The target is the MioC protein from Paraglaciecola: MVDFEIIVGSVLGASEYVAEAIEEKLTEYKLTSQVHLSPDLTEISNAATWIICTSTHGAGDLPDNIHKFIKQVESTDLSGTTFILVGLGDSSYDTFCHGALKIEKILKNSGARLDTPALNIDVLNQPIPEHSAIQWLEIWLDSRG

The starting binder is an antibody Fv, with its heavy chain (HC) and light chain (LC) each numbered sequentially: VH: QVQLVQSGAEVKKPGSSVKVSCKASGYTITYDRIHWVRQAPGQGLEWIGYIVPKVGYAEYNQKFKDKATITADESTNTAYMELSSLRSEDTAVYYCARVLFAKAYWGQGTLVTVSS VL: DIQMTQSPSTLSASVGDRVTITCSASSSIYNLHWYQQKPGKAPKLLIYTASTLASGVPARFSGSGSGTEFTLTISSLQPDDFATYYCHQRVLYPWTFGQGTKVEVK

Predicted starting complex, target first:
């Protein structure tokens, strides 16, 4: 059982780089984690804190790799589950970070609790988005304890 | 199913330039990082740099910053590396790569031979 | 820059031998990766994060170490294992590789 489950929604690559940096930072804090690049709720612990890293697909939808996970979540009571969320977007699109907004809404509707305001990163302004994500994560980790 | 396919071998004269292509299939490179690594004959691996195609952001090993220029074309899902002012010591196999987590996808390599 | 030094540079071995290759980093690093490369081919990821086997890699390969000292072990060398092996760090830019260890038939 890990301290964190890192759930990645990405066909773009940026969310994966953020997820890798988060995994490494958690290791520096002596915390355990598992990364899910093809998330399946049956393999994800509800007792762990969830870290969602997701981009926005085409018309503002979630990336294809997490559609199964979302269907599972919509049919599951997640009361008692805590999550934090990083959204990645491209501000040249009207649908900027809509994927992250969709996931936040779905998880809350299933009973999960967002533990800190979601971080939304514009990859046009932040070509190395993990720098922003790590600063945000450090603040949150330090505040827990 | 992720594949990186590179352009064919090149034979060049000293002082000329060469542009190597790396076409990706099985995913879209727009927000990814495409790395370039070289290997001189009988030698080890040297990292050249990478590009983030969407923004054109590139980072280079200082050894290669005046030799290599890394670019990308989103419309063809292709990254490029251009080598300028070629010299005999630039003779090498050049690889493009995507390396993240437990996954490493390498192109097949492009031999660039510089001879007078 | 983090310098990666492999030992030995060349190793002569027979099928069935236990082979050990070491890699030293000039600074402490969190993660180290091992690649196998055969002539005319691209490098193939063998071990990531010091000790985890990549998908499809035979169990005779193992990795260990932390900090500045890392080891790749082949418990019983097979004909397919004659190749050059590289350690790789990507903790900091520039990415750096060891100079390589060629494992050749005795």

Every structure and binding outcome here comes from computation rather than measurement.

Is HC R33L + LC Y30R a predicted gain, a loss or neutral? HC Arg33 contacts target Tyr17 and Ile128 and forms a salt bridge with Glu130, while LC Tyr30 rests on target Glu28. A large loss, with no reliable binding pose. Removing the salt bridge may contribute, but the two effects cannot be separated.

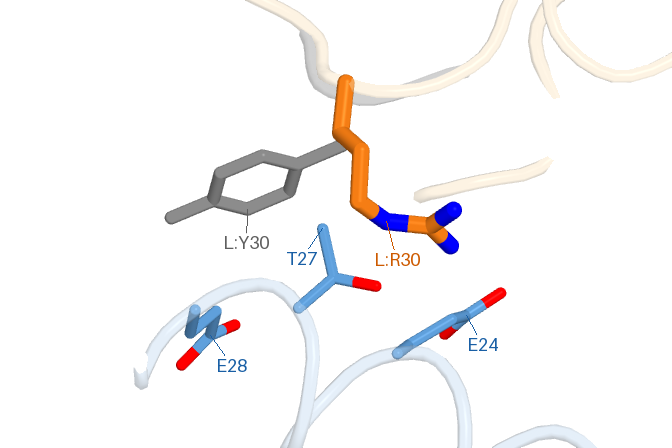
LC Y30R overlaid on the earlier pose near target Glu24, Thr27 and Glu28, with the old side chain gray, the new one orange and target residues blue. Dashes in these pictures mark polar contacts in a single prediction; the discussion ignores those that don't recur across predictions.

What does HC V52G do to predicted affinity? This CDR-H2 valine only grazes target Pro127. Affinity drops sharply, and the pose becomes uncertain. So faint a contact hardly explains this; perhaps glycine loosens the loop.

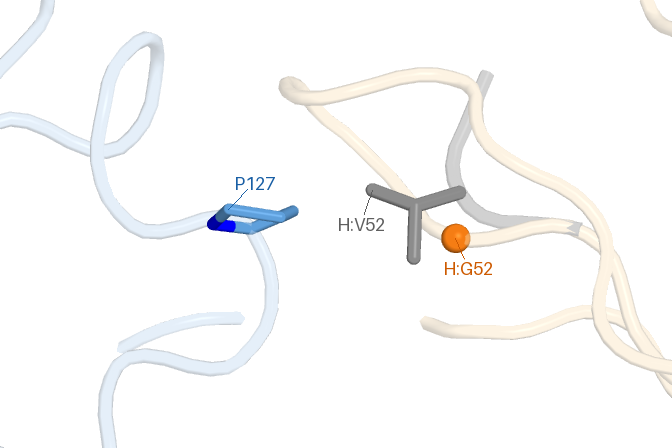
HC V52G overlaid on the earlier pose beside target Pro127.

Does HC Y31D + L100F do anything to binding? HC Tyr31 hydrogen-bonds to target Asp90 and lies against Val123, while HC Leu100 meets target Glu16 and Tyr17. Yes, predicted binding is far weaker, with no dependable pose. Charge repulsion from Asp90 and crowding by the phenylalanine are both plausible causes.

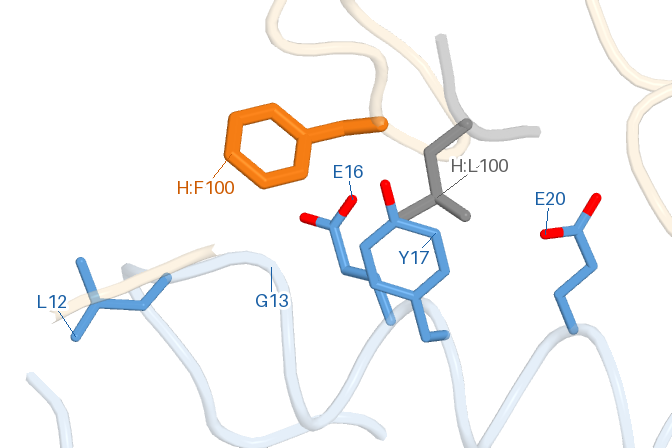
HC L100F among target Leu12, Gly13, Glu16, Tyr17 and Glu20.

Would HC R33H help or hurt? It replaces the CDR-H1 arginine that reaches target Tyr17, Ile128 and Glu130. It hurts the predicted interaction badly, leaving the pose unresolved. Histidine is shorter and mostly uncharged, so like leucine it probably cannot bridge to Glu130.

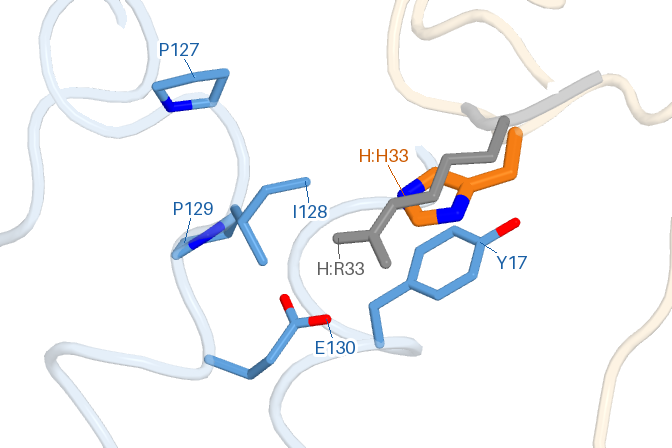
HC R33H overlaid on the earlier pose near target Tyr17, Ile128 and Glu130.

Does HC Y50L + L100V count as a gain, a loss or neutral? HC Tyr50 leans on target Ile128, and HC Leu100, in CDR-H3, on the target helix at Glu16 and Tyr17. A predicted gain, and both substitutions are kept. HC Leu50 makes no lasting contact, but HC Val100 adds target Glu20, and other HC residues gain packing on target Leu12, Tyr17 and Pro127. The smaller side chains may let the binder settle closer, though neither can take sole credit.

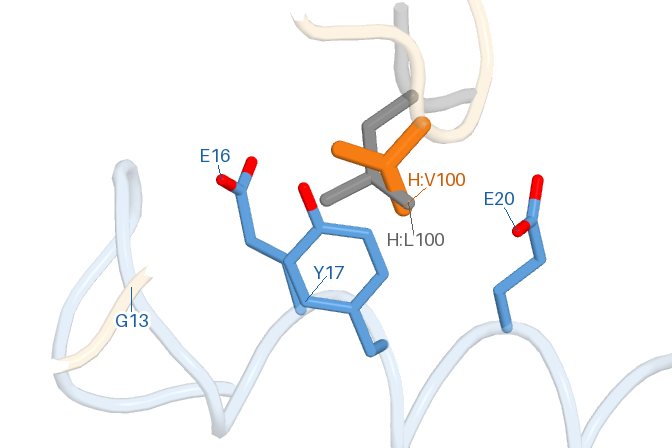
HC L100V beside target Gly13, Glu16, Tyr17 and Glu20.

What does HC F101L do to affinity? In the best design so far, this CDR-H3 phenylalanine covers target Glu16, Ala19, Glu20, Val35 and Leu37. Predicted affinity rises, and the substitution carries forward. Leucine keeps all these contacts except Ala19, and LC Val91 now reaches target Glu24. A compact, branched hydrophobe seems to fit this patch between helix and strand better than a ring.

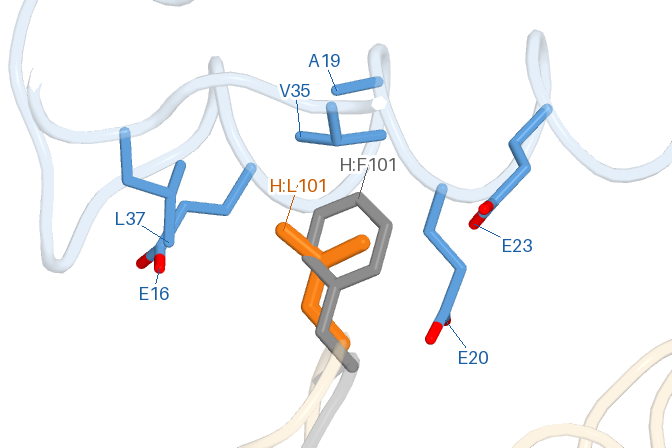
HC F101L facing target Glu16, Ala19, Glu20, Val35 and Leu37.

Does HC D32T + L50Y change binding at all? HC Asp32 hydrogen-bonds to target Tyr17, and HC Leu50 just brushes target Ile128. Yes, it greatly weakens predicted binding. The restored tyrosine meets Ile128 again, but the threonine trades the hydrogen bond for contact with target Gly13. Packing on target Glu24, Thr27 and Pro127 is also lost, suggesting that the pair shifts the binder's seating.

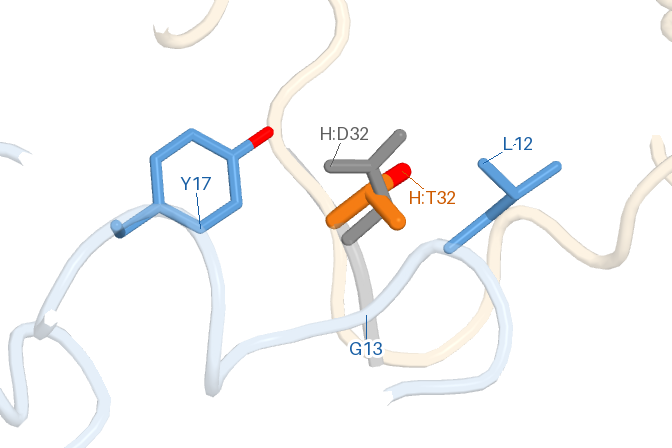
HC D32T near target Leu12, Gly13 and Tyr17.

Would HC E59P + R98K help or hurt? HC Glu59 skims target Ile128, while HC Arg98 lies against target Leu12 and pairs with Glu16. It is predicted to hurt. The proline makes no stable contact, and the lysine loses both of arginine's interactions. Charge alone may be insufficient without arginine's reach, although proline could also strain the backbone.

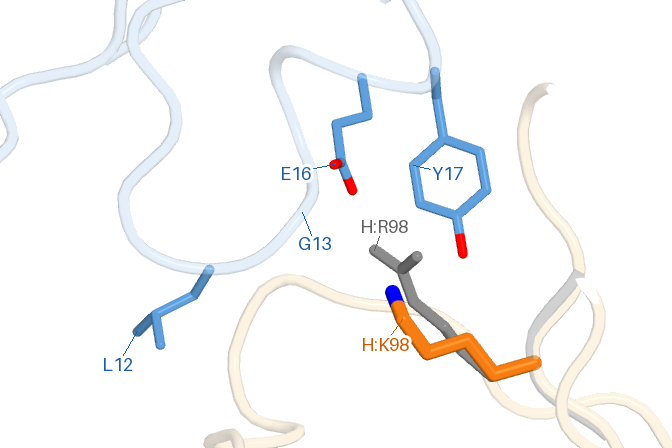
HC R98K near target Leu12, Glu16 and Tyr17.

Is HC K54S a gain, a loss or neutral? This CDR-H2 lysine forms a salt bridge with target Asp90 and rests on Leu124. A predicted loss. Serine reaches neither, and HC Tyr31 also lets go of Asp90. Lysine's long, charged side chain probably holds this edge of the interface together.

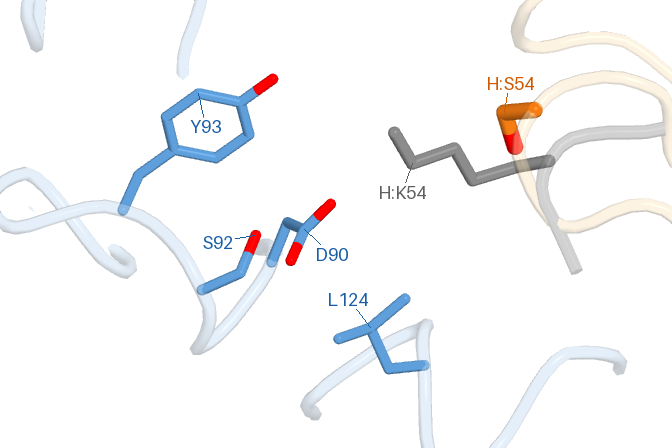
HC K54S near target Asp90, Tyr93 and Leu124.

How does HC L50N + L101M affect affinity? HC Leu50 has only glancing contact with target Ile128, whereas HC Leu101 sits on target Glu16, Glu20, Val35 and Leu37. Predicted affinity falls steeply. Asparagine finds no steady partner, and methionine loses Leu37. A poorer hydrophobic fit could be responsible, as could a polar group disturbing the binder's own packing.

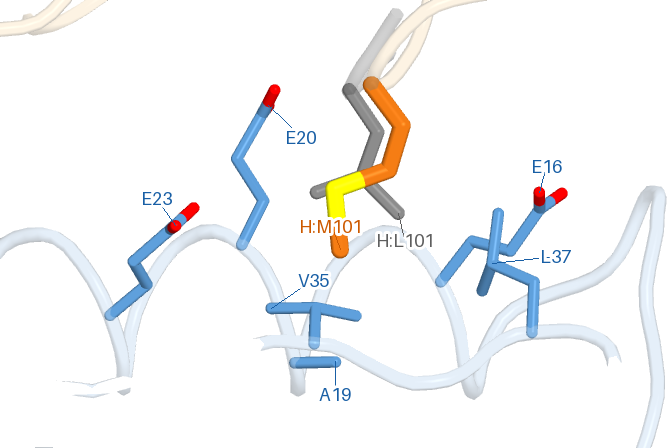
HC L101M facing target Glu16, Glu20, Val35 and Leu37.

Does LC Y30K + R90H do anything to binding? LC Tyr30 now lies along target Glu24, Thr27 and Glu28, and LC Arg90 forms a salt bridge with target Glu20. Not really: the prediction is about level, and the pair is not kept. Lysine gains a salt bridge with target Glu23, while histidine holds Glu20 by a hydrogen bond. The gains and losses may cancel.

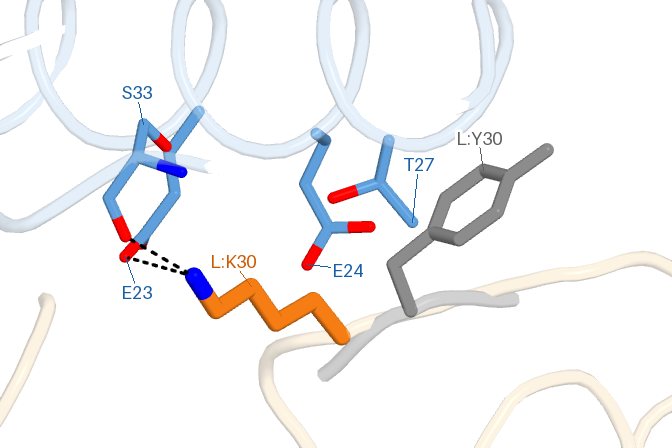
LC Y30K near target Glu23, Glu24, Thr27 and Ser33, with the old binder overlaid on the new pose.

Would LC V91G + L92T help or hurt? In CDR-L3, LC Val91 touches target Glu24, and LC Leu92 has no regular partner. It helps predicted binding, and both substitutions join the best design so far. Glycine scarcely reaches Glu24 and threonine stays clear of the target, so contacts do not explain the gain. Less hydrophobic bulk beside an acidic surface is one possibility.

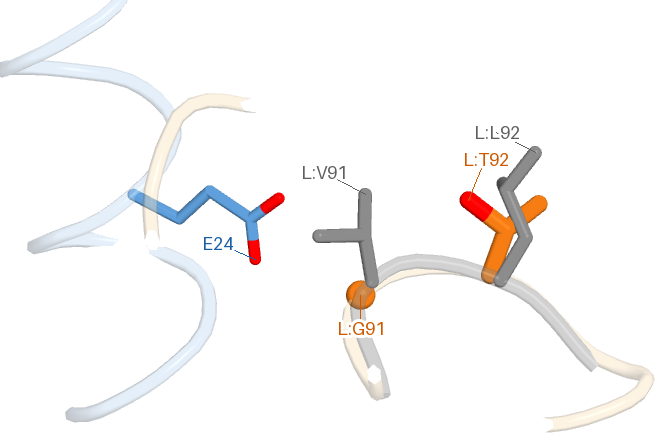
LC V91G + L92T near target Glu24.

Is HC Y31F a gain, a loss or neutral? The tyrosine hydrogen-bonds to target Asp90 and presses against it and Val123. Neutral in the prediction, so tyrosine stays. Phenylalanine loses those contacts, but its backbone hydrogen-bonds to that of target Ala14. The hydroxyl appears dispensable, perhaps because the new bond compensates.

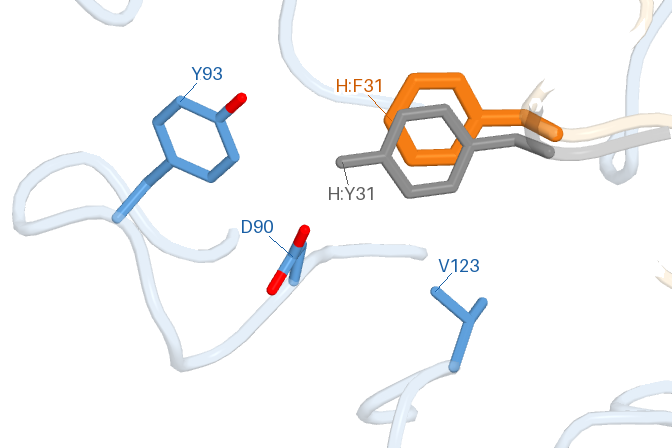
HC Y31F near target Asp90, Tyr93 and Val123.

What does HC K103G do to affinity? This CDR-H3 lysine forms a salt bridge with target Glu16. It lowers predicted affinity. Glycine loses the bridge, and HC Val2 and Tyr27 come away from target Leu12. New hydrogen bonds elsewhere apparently cannot offset the missing charge and a possibly looser loop.

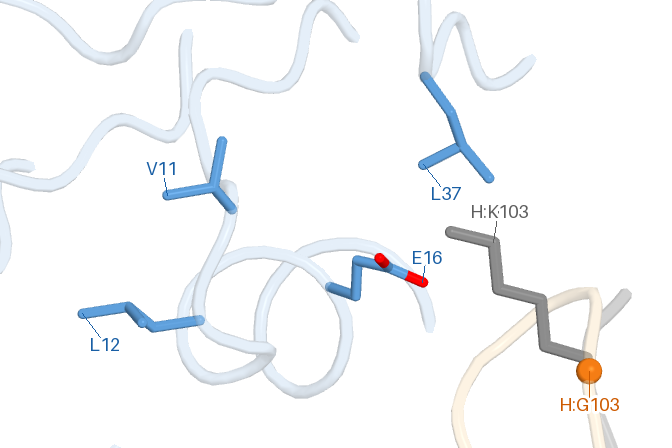
HC K103G near target Val11, Leu12, Glu16 and Leu37.

Does HC D32G + L101W make any difference? HC Asp32 hydrogen-bonds to target Tyr17, and HC Leu101 covers target Glu16, Glu20, Val35 and Leu37. Yes, modelled binding is much weaker. Glycine gives up the hydrogen bond, and tryptophan exchanges Glu16 and Leu37 for target Ala19 and Glu23. The ring may be too large for leucine's place, but either substitution could be at fault.

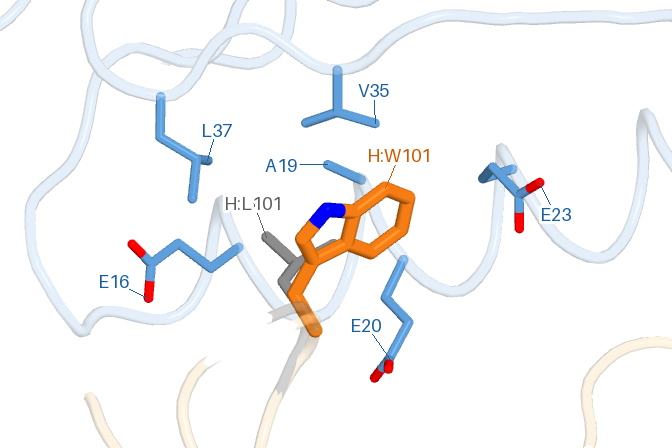
HC L101W among target Glu16, Ala19, Glu20, Glu23, Val35 and Leu37.

Would HC L101K help or hurt? The leucine spans target Val35 and Leu37 and the acidic Glu16 and Glu20. It is predicted to hurt greatly. Lysine forms a salt bridge with target Glu23 but abandons all of leucine's packing. Despite the surrounding acids, this position seems to need hydrophobic contact more than charge.

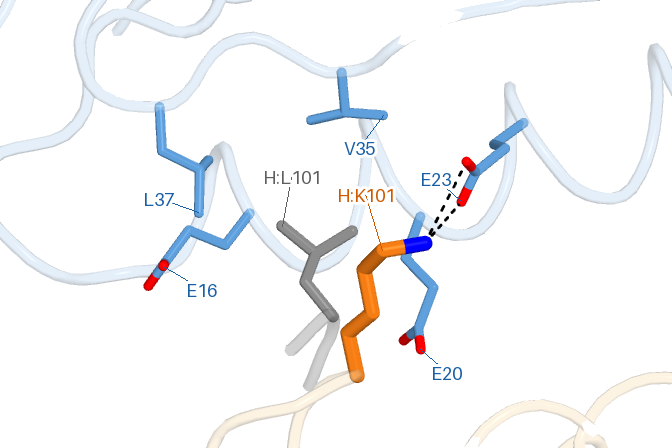
HC L101K among target Glu16, Glu20, Glu23, Val35 and Leu37.

Is HC V100T + LC R90Q a gain, a loss or neutral? HC Val100 nestles against target Glu16, Tyr17 and Glu20, and LC Arg90 pairs with Glu20. A large predicted loss. Threonine hydrogen-bonds to Glu16 but leaves Tyr17 and Glu20, while glutamine reduces the salt bridge to a hydrogen bond. Packing on target Leu12 goes too. The new polar contacts probably do not repay these losses, whose shares are unknown.

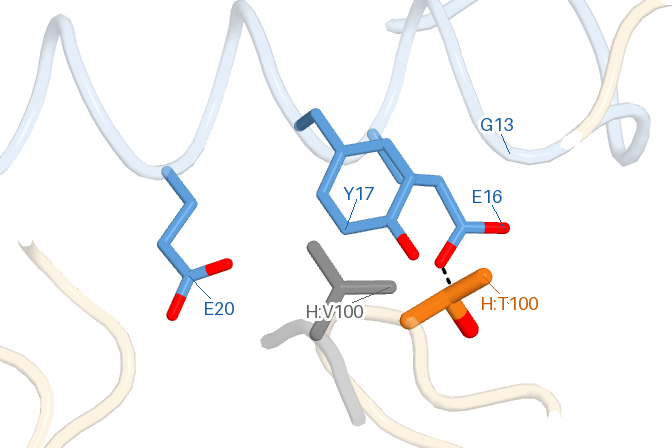
HC V100T beside target Gly13, Glu16, Tyr17 and Glu20.

The best design overall carries HC Y50L + L100V + F101L and LC V91G + L92T, and is predicted to bind far better than the start, with a confidently modelled interface: VH: QVQLVQSGAEVKKPGSSVKVSCKASGYTITYDRIHWVRQAPGQGLEWIGLIVPKVGYAEYNQKFKDKATITADESTNTAYMELSSLRSEDTAVYYCARVVLAKAYWGQGTLVTVSS VL: DIQMTQSPSTLSASVGDRVTITCSASSSIYNLHWYQQKPGKAPKLLIYTASTLASGVPARFSGSGSGTEFTLTISSLQPDDFATYYCHQRGTYPWTFGQGTKVEVK

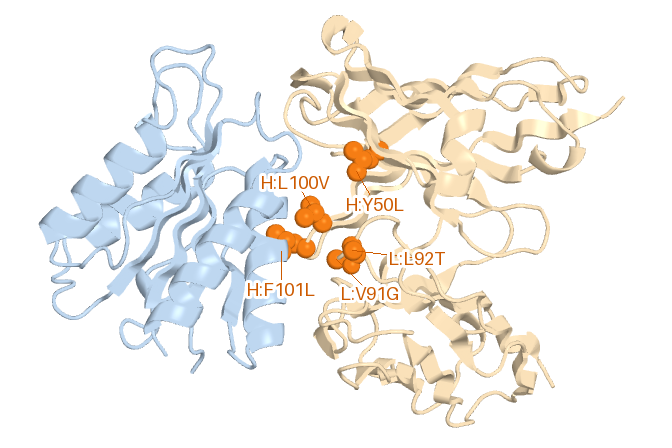
The final complex, with the target pale blue, the binder pale orange and side chains that differ from the start as orange spheres.

Against this target, the predictions favor compact hydrophobic residues surrounded by long, positively charged ones. Valine at HC 100 sits on the target helix at Glu16, Tyr17 and Glu20, and leucine at HC 101 extends to Val35 and Leu37. Around them, HC Arg33 pairs with target Glu130, HC Lys54 with Asp90, HC Arg98 and Lys103 with Glu16, and LC Arg90 with Glu20. The best design also retains HC Asp32 for its hydrogen bond to target Tyr17, and HC Val52, Val55 and Tyr57 along the target loop from Leu124 to Ile128.

The predictions allow some freedom in phenylalanine at HC 31 and in lysine at LC 30 combined with histidine at LC 90, and they favor the smaller glycine and threonine pair at LC 91 and 92. They argue against shortening the basic HC side chains, placing glycine at HC 52, or putting a charge or bulky ring at HC 101. A new salt bridge is not expected to pay when it costs that central hydrophobic packing.